Student: The target is a DUF1416 domain-containing protein from Actinomycetes: MCAAPQQGGTLSGIDLSTQTVIQGSVWHDGSPVAGAYVRLLDSTDEFTAEVVTSPEGEFRFFAAPGNWKVRSLASVGKGERVVSAEVGLNETTVVIE

The starting minibinder is: NFSLRRVRRLQFFVQEWVQANFEGSSAEQEVQQLVQLFSRPPRSRREAIRQLREGIRILERMIALVTDSWDREQLEVQRRNLERMLREAQ

Predicted structure:
């Protein structure tokens, strides 16, 4: 038995014992969405950070532990997901409609 | 409304994101300048304005150096978010 190795990219340089990472992908109609805007909002809905998704529909945030909202907007729709983040890796999927 | 907390959170995200994606690249000097700049949270509106302006200038230099269009688009998003925060602070 073995764990799959971490794929290349920026995660391999991140200390997950001390950092809180919120990452995932944006999907519409069963396919990942490239170029979608993704915002990280705090528990009072205040803007914290924003990225655009990769060609594979992926996003990543660096934040403090706590309750966050990940909100995405693209030409095909919008959506959001609440994330209760802890130190380490927190994965989520945002479906836009 | 302007808030030092919102500035600190944006700066923290931007410095970590830039470091994770561009450390060791041709823009390494700019990465280190940005990390050093944002490592000290601003204690006042005036200090936040100064840091935001300088951070924008560093990002503009990075945008001129990178050749990948996706990396450039992402850096432009970060520059625009710093500019938006700067407008709120002024």
């Amino acid at each position: 038995m073995c764990a799959a190795p971490q794929q290349g990219g920026t995660l391999s340089g991140i200390d997950l014992s001390t950092q809180t990472v919120i990452q995932g992908s944006v999907w519409h109609d069963g396919s990942p969405v490239a170029g979608a805007y993704v915002r990280l909002l705090d528990s009072t809905d205040e803007f914290t950070a924003e990225v655009v998704t990769s060609p594979e529909g992926e996003f990543r945030f660096f934040a403090a532990p706590g309750n966050w909202k990940v909100r995405s907007l693209a030409s095909v729709g919008k959506g959001e997901r609440v994330v209760s983040a802890e130190v380490g890796l927190n994965e989520t999927t945002v479906v836009i409609e | 409304n302007f808030s030092l907390r919102r500035v600190r959170r944006l700066q923290f995200f931007v410095q970590e994101w830039v470091q994770a994606n561009f450390e060791g690249s041709s823009a390494e000097q700019e990465v280190q300048q940005l990390v050093q700049l944002f490592s000290r949270p601003p204690r006042s509106r005036r200090e936040a304005i100064r840091q935001l302006r300088e951070g924008i200038r560093i990002l503009e230099r990075m945008i001129a150096l990178v050749t990948d269009s996706w990396d450039r688009e992402q850096l432009e998003v970060q520059r625009r978010n710093l500019e938006r925060m700067l407008r709120e602070a002024q």

Where do they meet?

Tutor: On the target's strands and adjoining loops. Binder helix 1 covers target Ala49, Val51, Phe61 and Phe62, and pairs arginines with Asp42 and Glu46. Helix 4 follows target Glu50 to Pro55. Every structure and binding verdict here comes from computation, not measurement.

Student: The first trial is Arg9Met/Trp70Tyr. Is it an improvement or a regression over the starting design, our reference?

Tutor: A predicted regression. Binder Met9 reaches target Ala63, Ala64 and Trp68 but cannot keep arginine's salt bridge to Asp42. Binder Tyr70 retains target Ser54 and Pro55, losing Ala34, Gly35 and a hydrogen bond to the Thr53 backbone. Either mutation could be responsible.

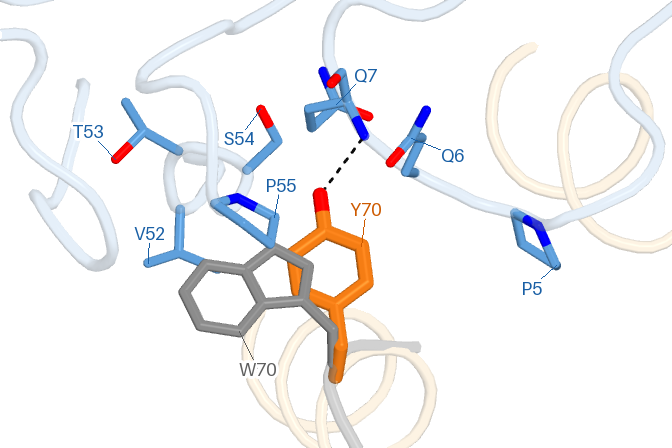
Trp70Tyr near target Thr53, Ser54 and Pro55, with the old side chain gray, the new one orange and target residues blue. Only one of the repeated predictions is pictured each time, with dashes for its possible hydrogen bonds; only those that persist from model to model count as bonds in the text.

Student: Rank Trp70Phe against the reference: which binds more strongly?

Tutor: The reference, in the prediction. Phenylalanine keeps target Thr53 to Pro55 and touches Met1, but loses Ala34, Gly35 and the hydrogen bond. Tryptophan's larger ring probably spans these loops better.

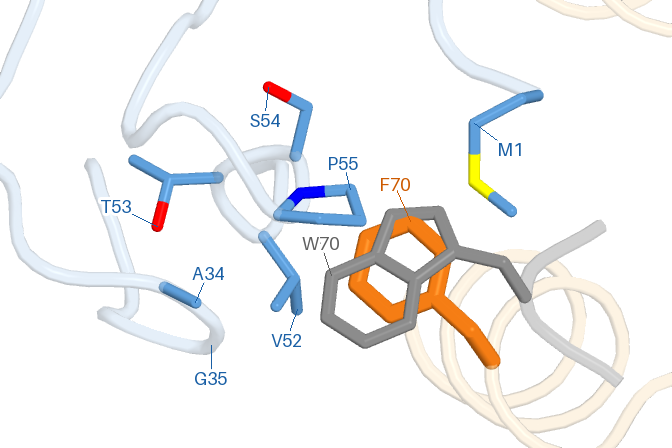
Trp70Phe beside target Ala34, Gly35 and Pro55.

Student: Does Glu16Gln leave binding unchanged?

Tutor: No, predicted binding goes up, and this becomes the reference. Both side chains lie against target Phe62 from helix 1, so the contacts don't explain the gain. Removing a charge beside an aromatic ring may help.

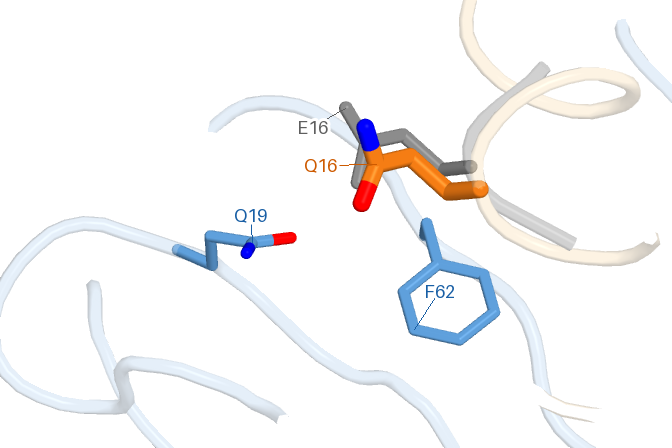
Glu16Gln beside target Gln19 and Phe62.

Student: Is Phe13Val/Gln74Lys a step forward or back?

Tutor: A large step back, as modelled. Binder Phe13 normally sits among target Ala49, Val51, Phe61 and Phe62, while binder Gln74 hydrogen-bonds to the target's Val52 backbone. The variant cannot be placed reliably, so its contacts are unknown.

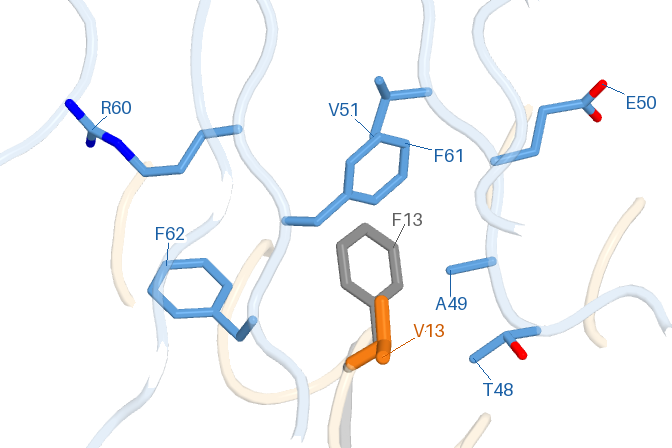
Phe13Val, laid onto the reference pose, near target Ala49, Val51 and Phe62.

Student: Which ranks higher, the current reference or its Trp70Phe variant?

Tutor: The reference is predicted to bind more strongly. Phenylalanine gains target Val52, as does binder Val77, but again gives up Ala34 and Gly35. That supports the idea that reach matters here.

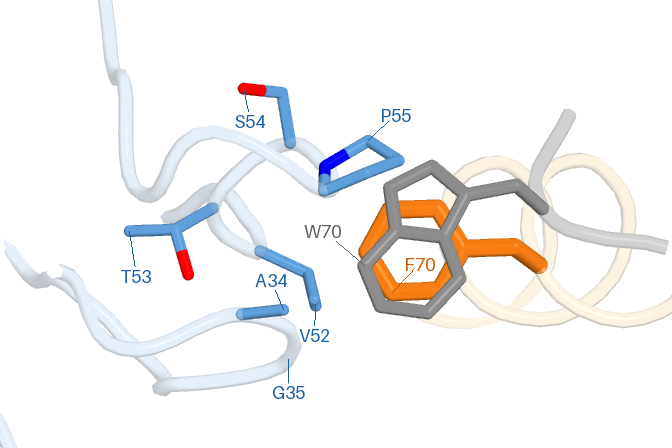
Trp70Phe with target Ala34, Gly35 and Val52.

Student: Does binding stay the same with Trp17Gln/Trp70Phe?

Tutor: No, computed binding falls sharply. Phe70 makes the same trade as before. In helix 1, Gln17 keeps target Val51 and hydrogen-bonds to the Arg60 backbone, but loses Phe62. Since Trp70Phe alone costs less, Trp17Gln probably adds to the damage.

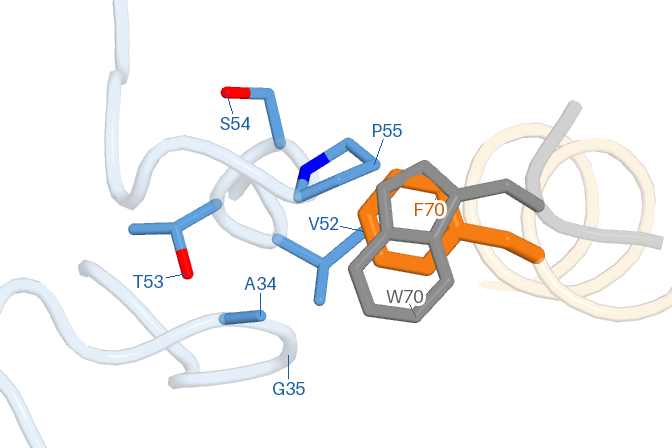
Trp70Phe near target Gly35, Thr53 and Pro55.

Student: Is Phe13Ile/Gln74Phe better or worse than the reference?

Tutor: Far worse in the prediction, with no dependable bound arrangement. Isoleucine removes the ring facing target Phe61 and Phe62, and phenylalanine cannot supply glutamine's hydrogen bond to Val52. This trial doesn't separate those effects.

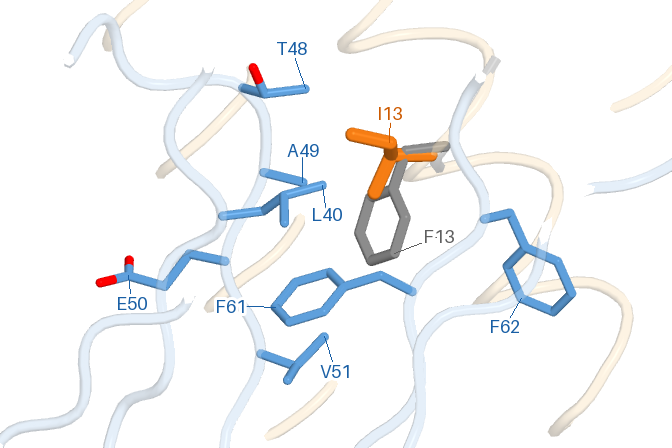
Phe13Ile, superimposed on the reference pose, near target Ala49, Phe61 and Phe62.

Student: How does Arg6Gln/Trp70Arg rank against the reference?

Tutor: The reference is expected to bind far more strongly. Binder position 6 exchanges a salt bridge with target Glu46 for a hydrogen bond to the Phe47 backbone. Arg70 touches only target Pro55, and binder Val77 loses Tyr37. Both lost charge pairing and lost ring surface may contribute.

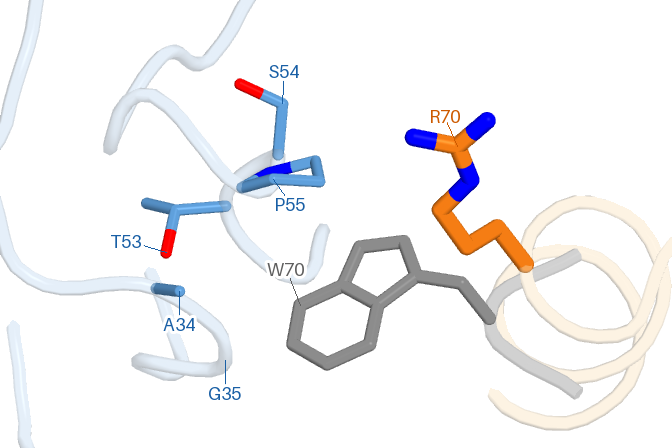
Trp70Arg beside target Ala34, Gly35 and Pro55.

Student: Does Phe12Arg/Val77Gln leave binding as it is?

Tutor: No, predicted binding drops steeply. Binder position 12 loses target Phe62 and finds no lasting partner. In helix 4, Gln77 leaves target Tyr37, lies along Glu50 to Val52 and hydrogen-bonds to Glu50, while binder Gln78 loses its bond to that residue's backbone. Polar replacements may suit these packing positions poorly, though neither is isolated.

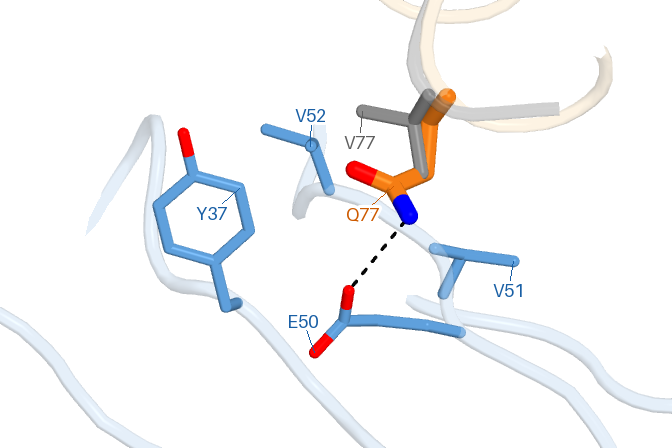
Val77Gln with target Tyr37, Glu50 and Val52.

Student: Is Arg6Phe/Trp70Ser an improvement or a regression?

Tutor: A large computed regression, and the binder's placement becomes uncertain. Phenylalanine cannot form a salt bridge with target Glu46, and serine is presumably too small to stretch from Ala34 to Pro55.

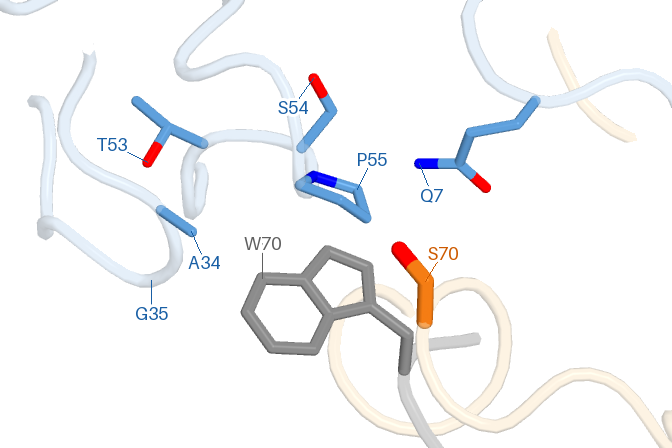
Trp70Ser near target Ala34, Ser54 and Pro55.

Student: Which binds more strongly, Trp17Gln alone or the reference?

Tutor: The reference, by a wide predicted margin. Glutamine bonds to the target's Arg60 backbone but abandons Val51 and Phe62. Binder Phe13 also loses Val51, picking up target Leu40, Thr48 and Ala63. The hydrogen bond apparently cannot replace tryptophan's broad nonpolar face.

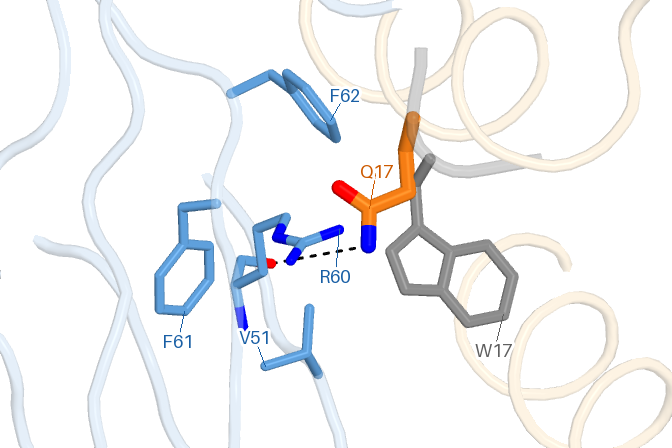
Trp17Gln beside target Val51, Arg60 and Phe62.

Student: Is binding unchanged with Phe13Ile by itself?

Tutor: No, modelled binding goes far down. Isoleucine touches target Thr48 and Ala49, missing Val51, Phe61 and Phe62, and binder Arg9 loses its salt bridge to Asp42. Being hydrophobic seems insufficient without the ring's length and shape.

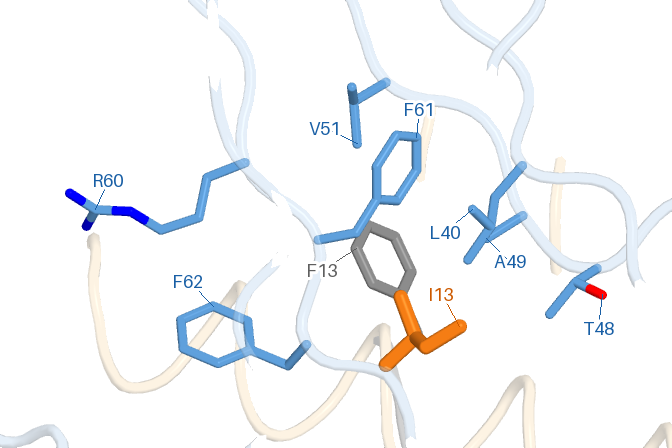
Phe13Ile among target Thr48, Ala49, Phe61 and Phe62.

Student: Does Ala20Arg/Gln74Leu improve on the reference or fall behind?

Tutor: It is predicted to fall far behind, without a trustworthy docked position. Arginine may crowd the spot where binder Ala20 meets target Phe62, and leucine cannot make Gln74's hydrogen bond to target Val52. Either could matter.

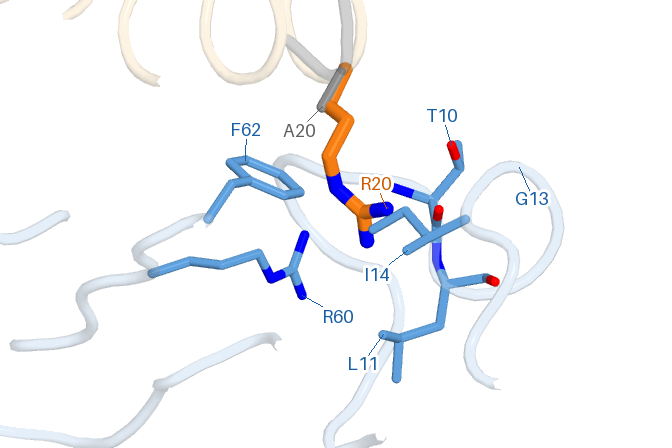
Ala20Arg, overlaid on the reference pose, near target Gly13, Ile14 and Phe62.

Student: Where does Ser26Pro/Glu73Phe rank against the reference?

Tutor: The variant is predicted to be far stronger and becomes the reference. In helix 4, Glu73 only grazes target Tyr37 and Val52, whereas Phe73 rests against Val52. Binder Arg9 also gains target Trp68, and binder Asn81 hydrogen-bonds to Glu50. Loop position 26 makes no consistent target contact either way. The ring may cover nonpolar surface and proline may stiffen the loop, but their shares are unknown.

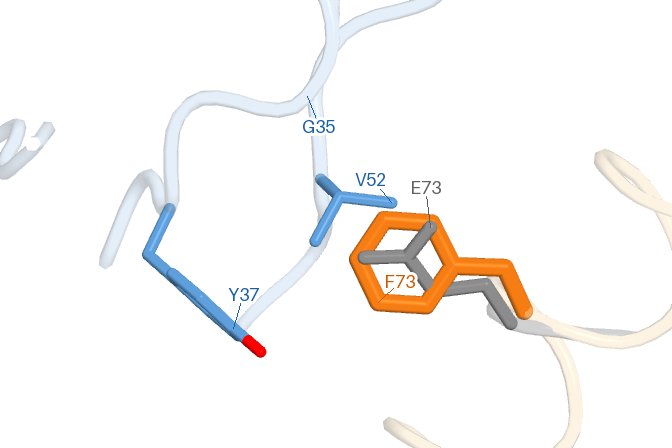
Glu73Phe beside target Gly35, Tyr37 and Val52.

Student: Does Gln16Leu/Arg80Ile leave binding unchanged?

Tutor: No, predicted binding rises, and both mutations join the reference. Binder Leu16 keeps target Phe62 but drops a hydrogen bond to Gln19. Ile80 gives up arginine's packing and hydrogen bond with target Tyr37, while binder Val77 gains Val52. Leucine may suit the aromatic neighbor better, but the contacts don't clearly explain the gain.

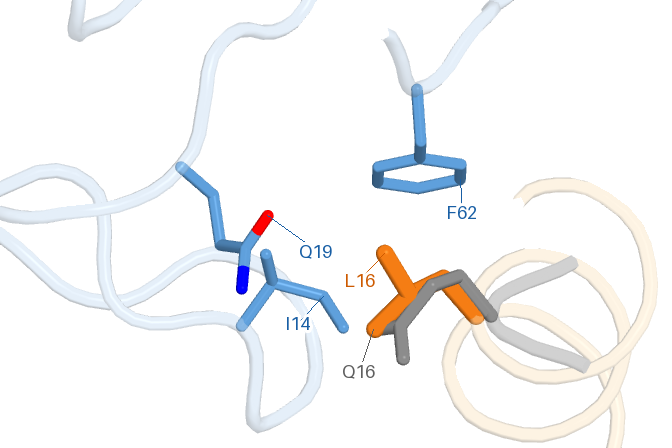
Gln16Leu with target Ile14, Gln19 and Phe62.

Student: Is Phe13Val alone a gain or a loss?

Tutor: A large loss in computed binding. Valine retains only target Ala49, and binder Trp17 slips from Phe62 to Val51. Like isoleucine, it seems too short to fill this hydrophobic patch.

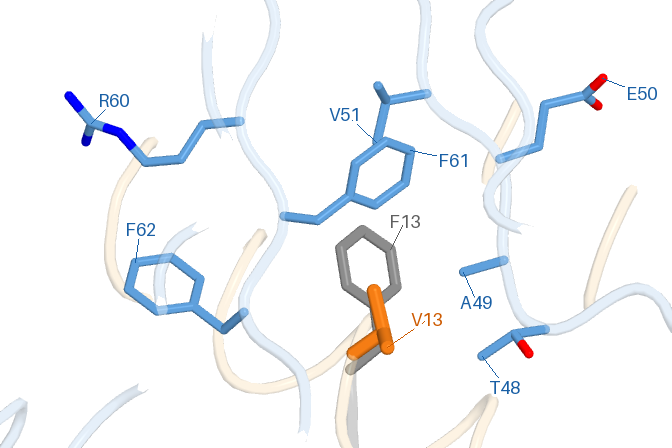
Phe13Val among target Ala49, Val51, Phe61 and Phe62.

Student: Which is stronger, Arg9Ile/Leu16Met or the reference?

Tutor: The reference, by far, in the prediction. Binder Ile9 touches target Thr48 and Trp68 but forfeits the Asp42 salt bridge, although binder Arg6 takes it up. Met16 stays against target Phe62, yet the binder shifts, and its Trp17 and Ala20 lose that ring. The shift may explain the drop, but neither mutation can be singled out.

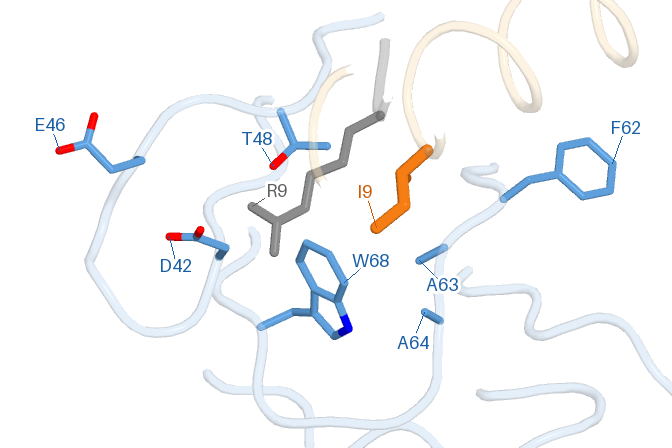
Arg9Ile near target Asp42, Thr48 and Trp68.

Student: Which design comes out best overall?

Tutor: The one carrying Glu16Leu/Ser26Pro/Glu73Phe/Arg80Ile, with a confidently modelled interface and far better predicted binding than the start: NFSLRRVRRLQFFVQLWVQANFEGSPAEQEVQQLVQLFSRPPRSRREAIRQLREGIRILERMIALVTDSWDRFQLEVQRINLERMLREAQ

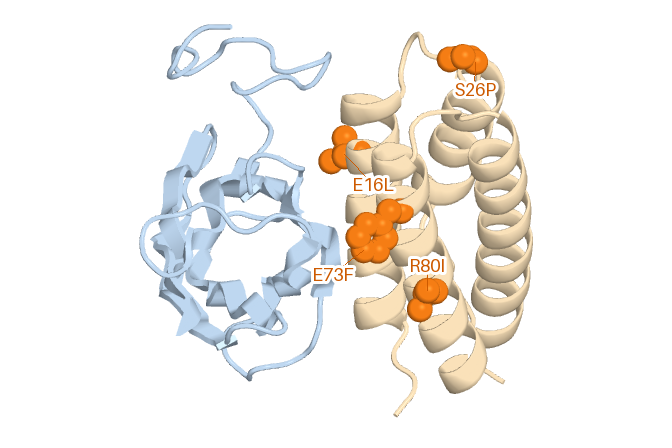
The final complex, with the target pale blue, the binder pale orange and side chains that differ from the start as orange spheres.

Student: So what does this target want from a binder?

Tutor: The predictions favor large aromatics at binder Phe13, Trp17 and Trp70, each supported by single mutations. Phe13 fills the patch formed by target Ala49, Val51, Phe61 and Phe62, Trp17 covers Phe62, and Trp70 spans Ala34, Gly35 and Pro55. Binder Phe12, an uncharged residue at 16 and small Ala20 complete the cover around target Phe62.

With less direct evidence, they favor nonpolar binder Phe73 and Val77 over target Val52, glutamine kept at 74, and polar Gln78 and Asn81 bonding to target Glu50. Binder Arg5 and Arg9 complement target Glu46 and Asp42.

They disfavor shrinking the aromatic anchors or replacing them with polar side chains, even when a new hydrogen bond forms. Removing binder Arg6, Arg9 or Gln74 also looks risky, though that evidence comes only from paired mutations.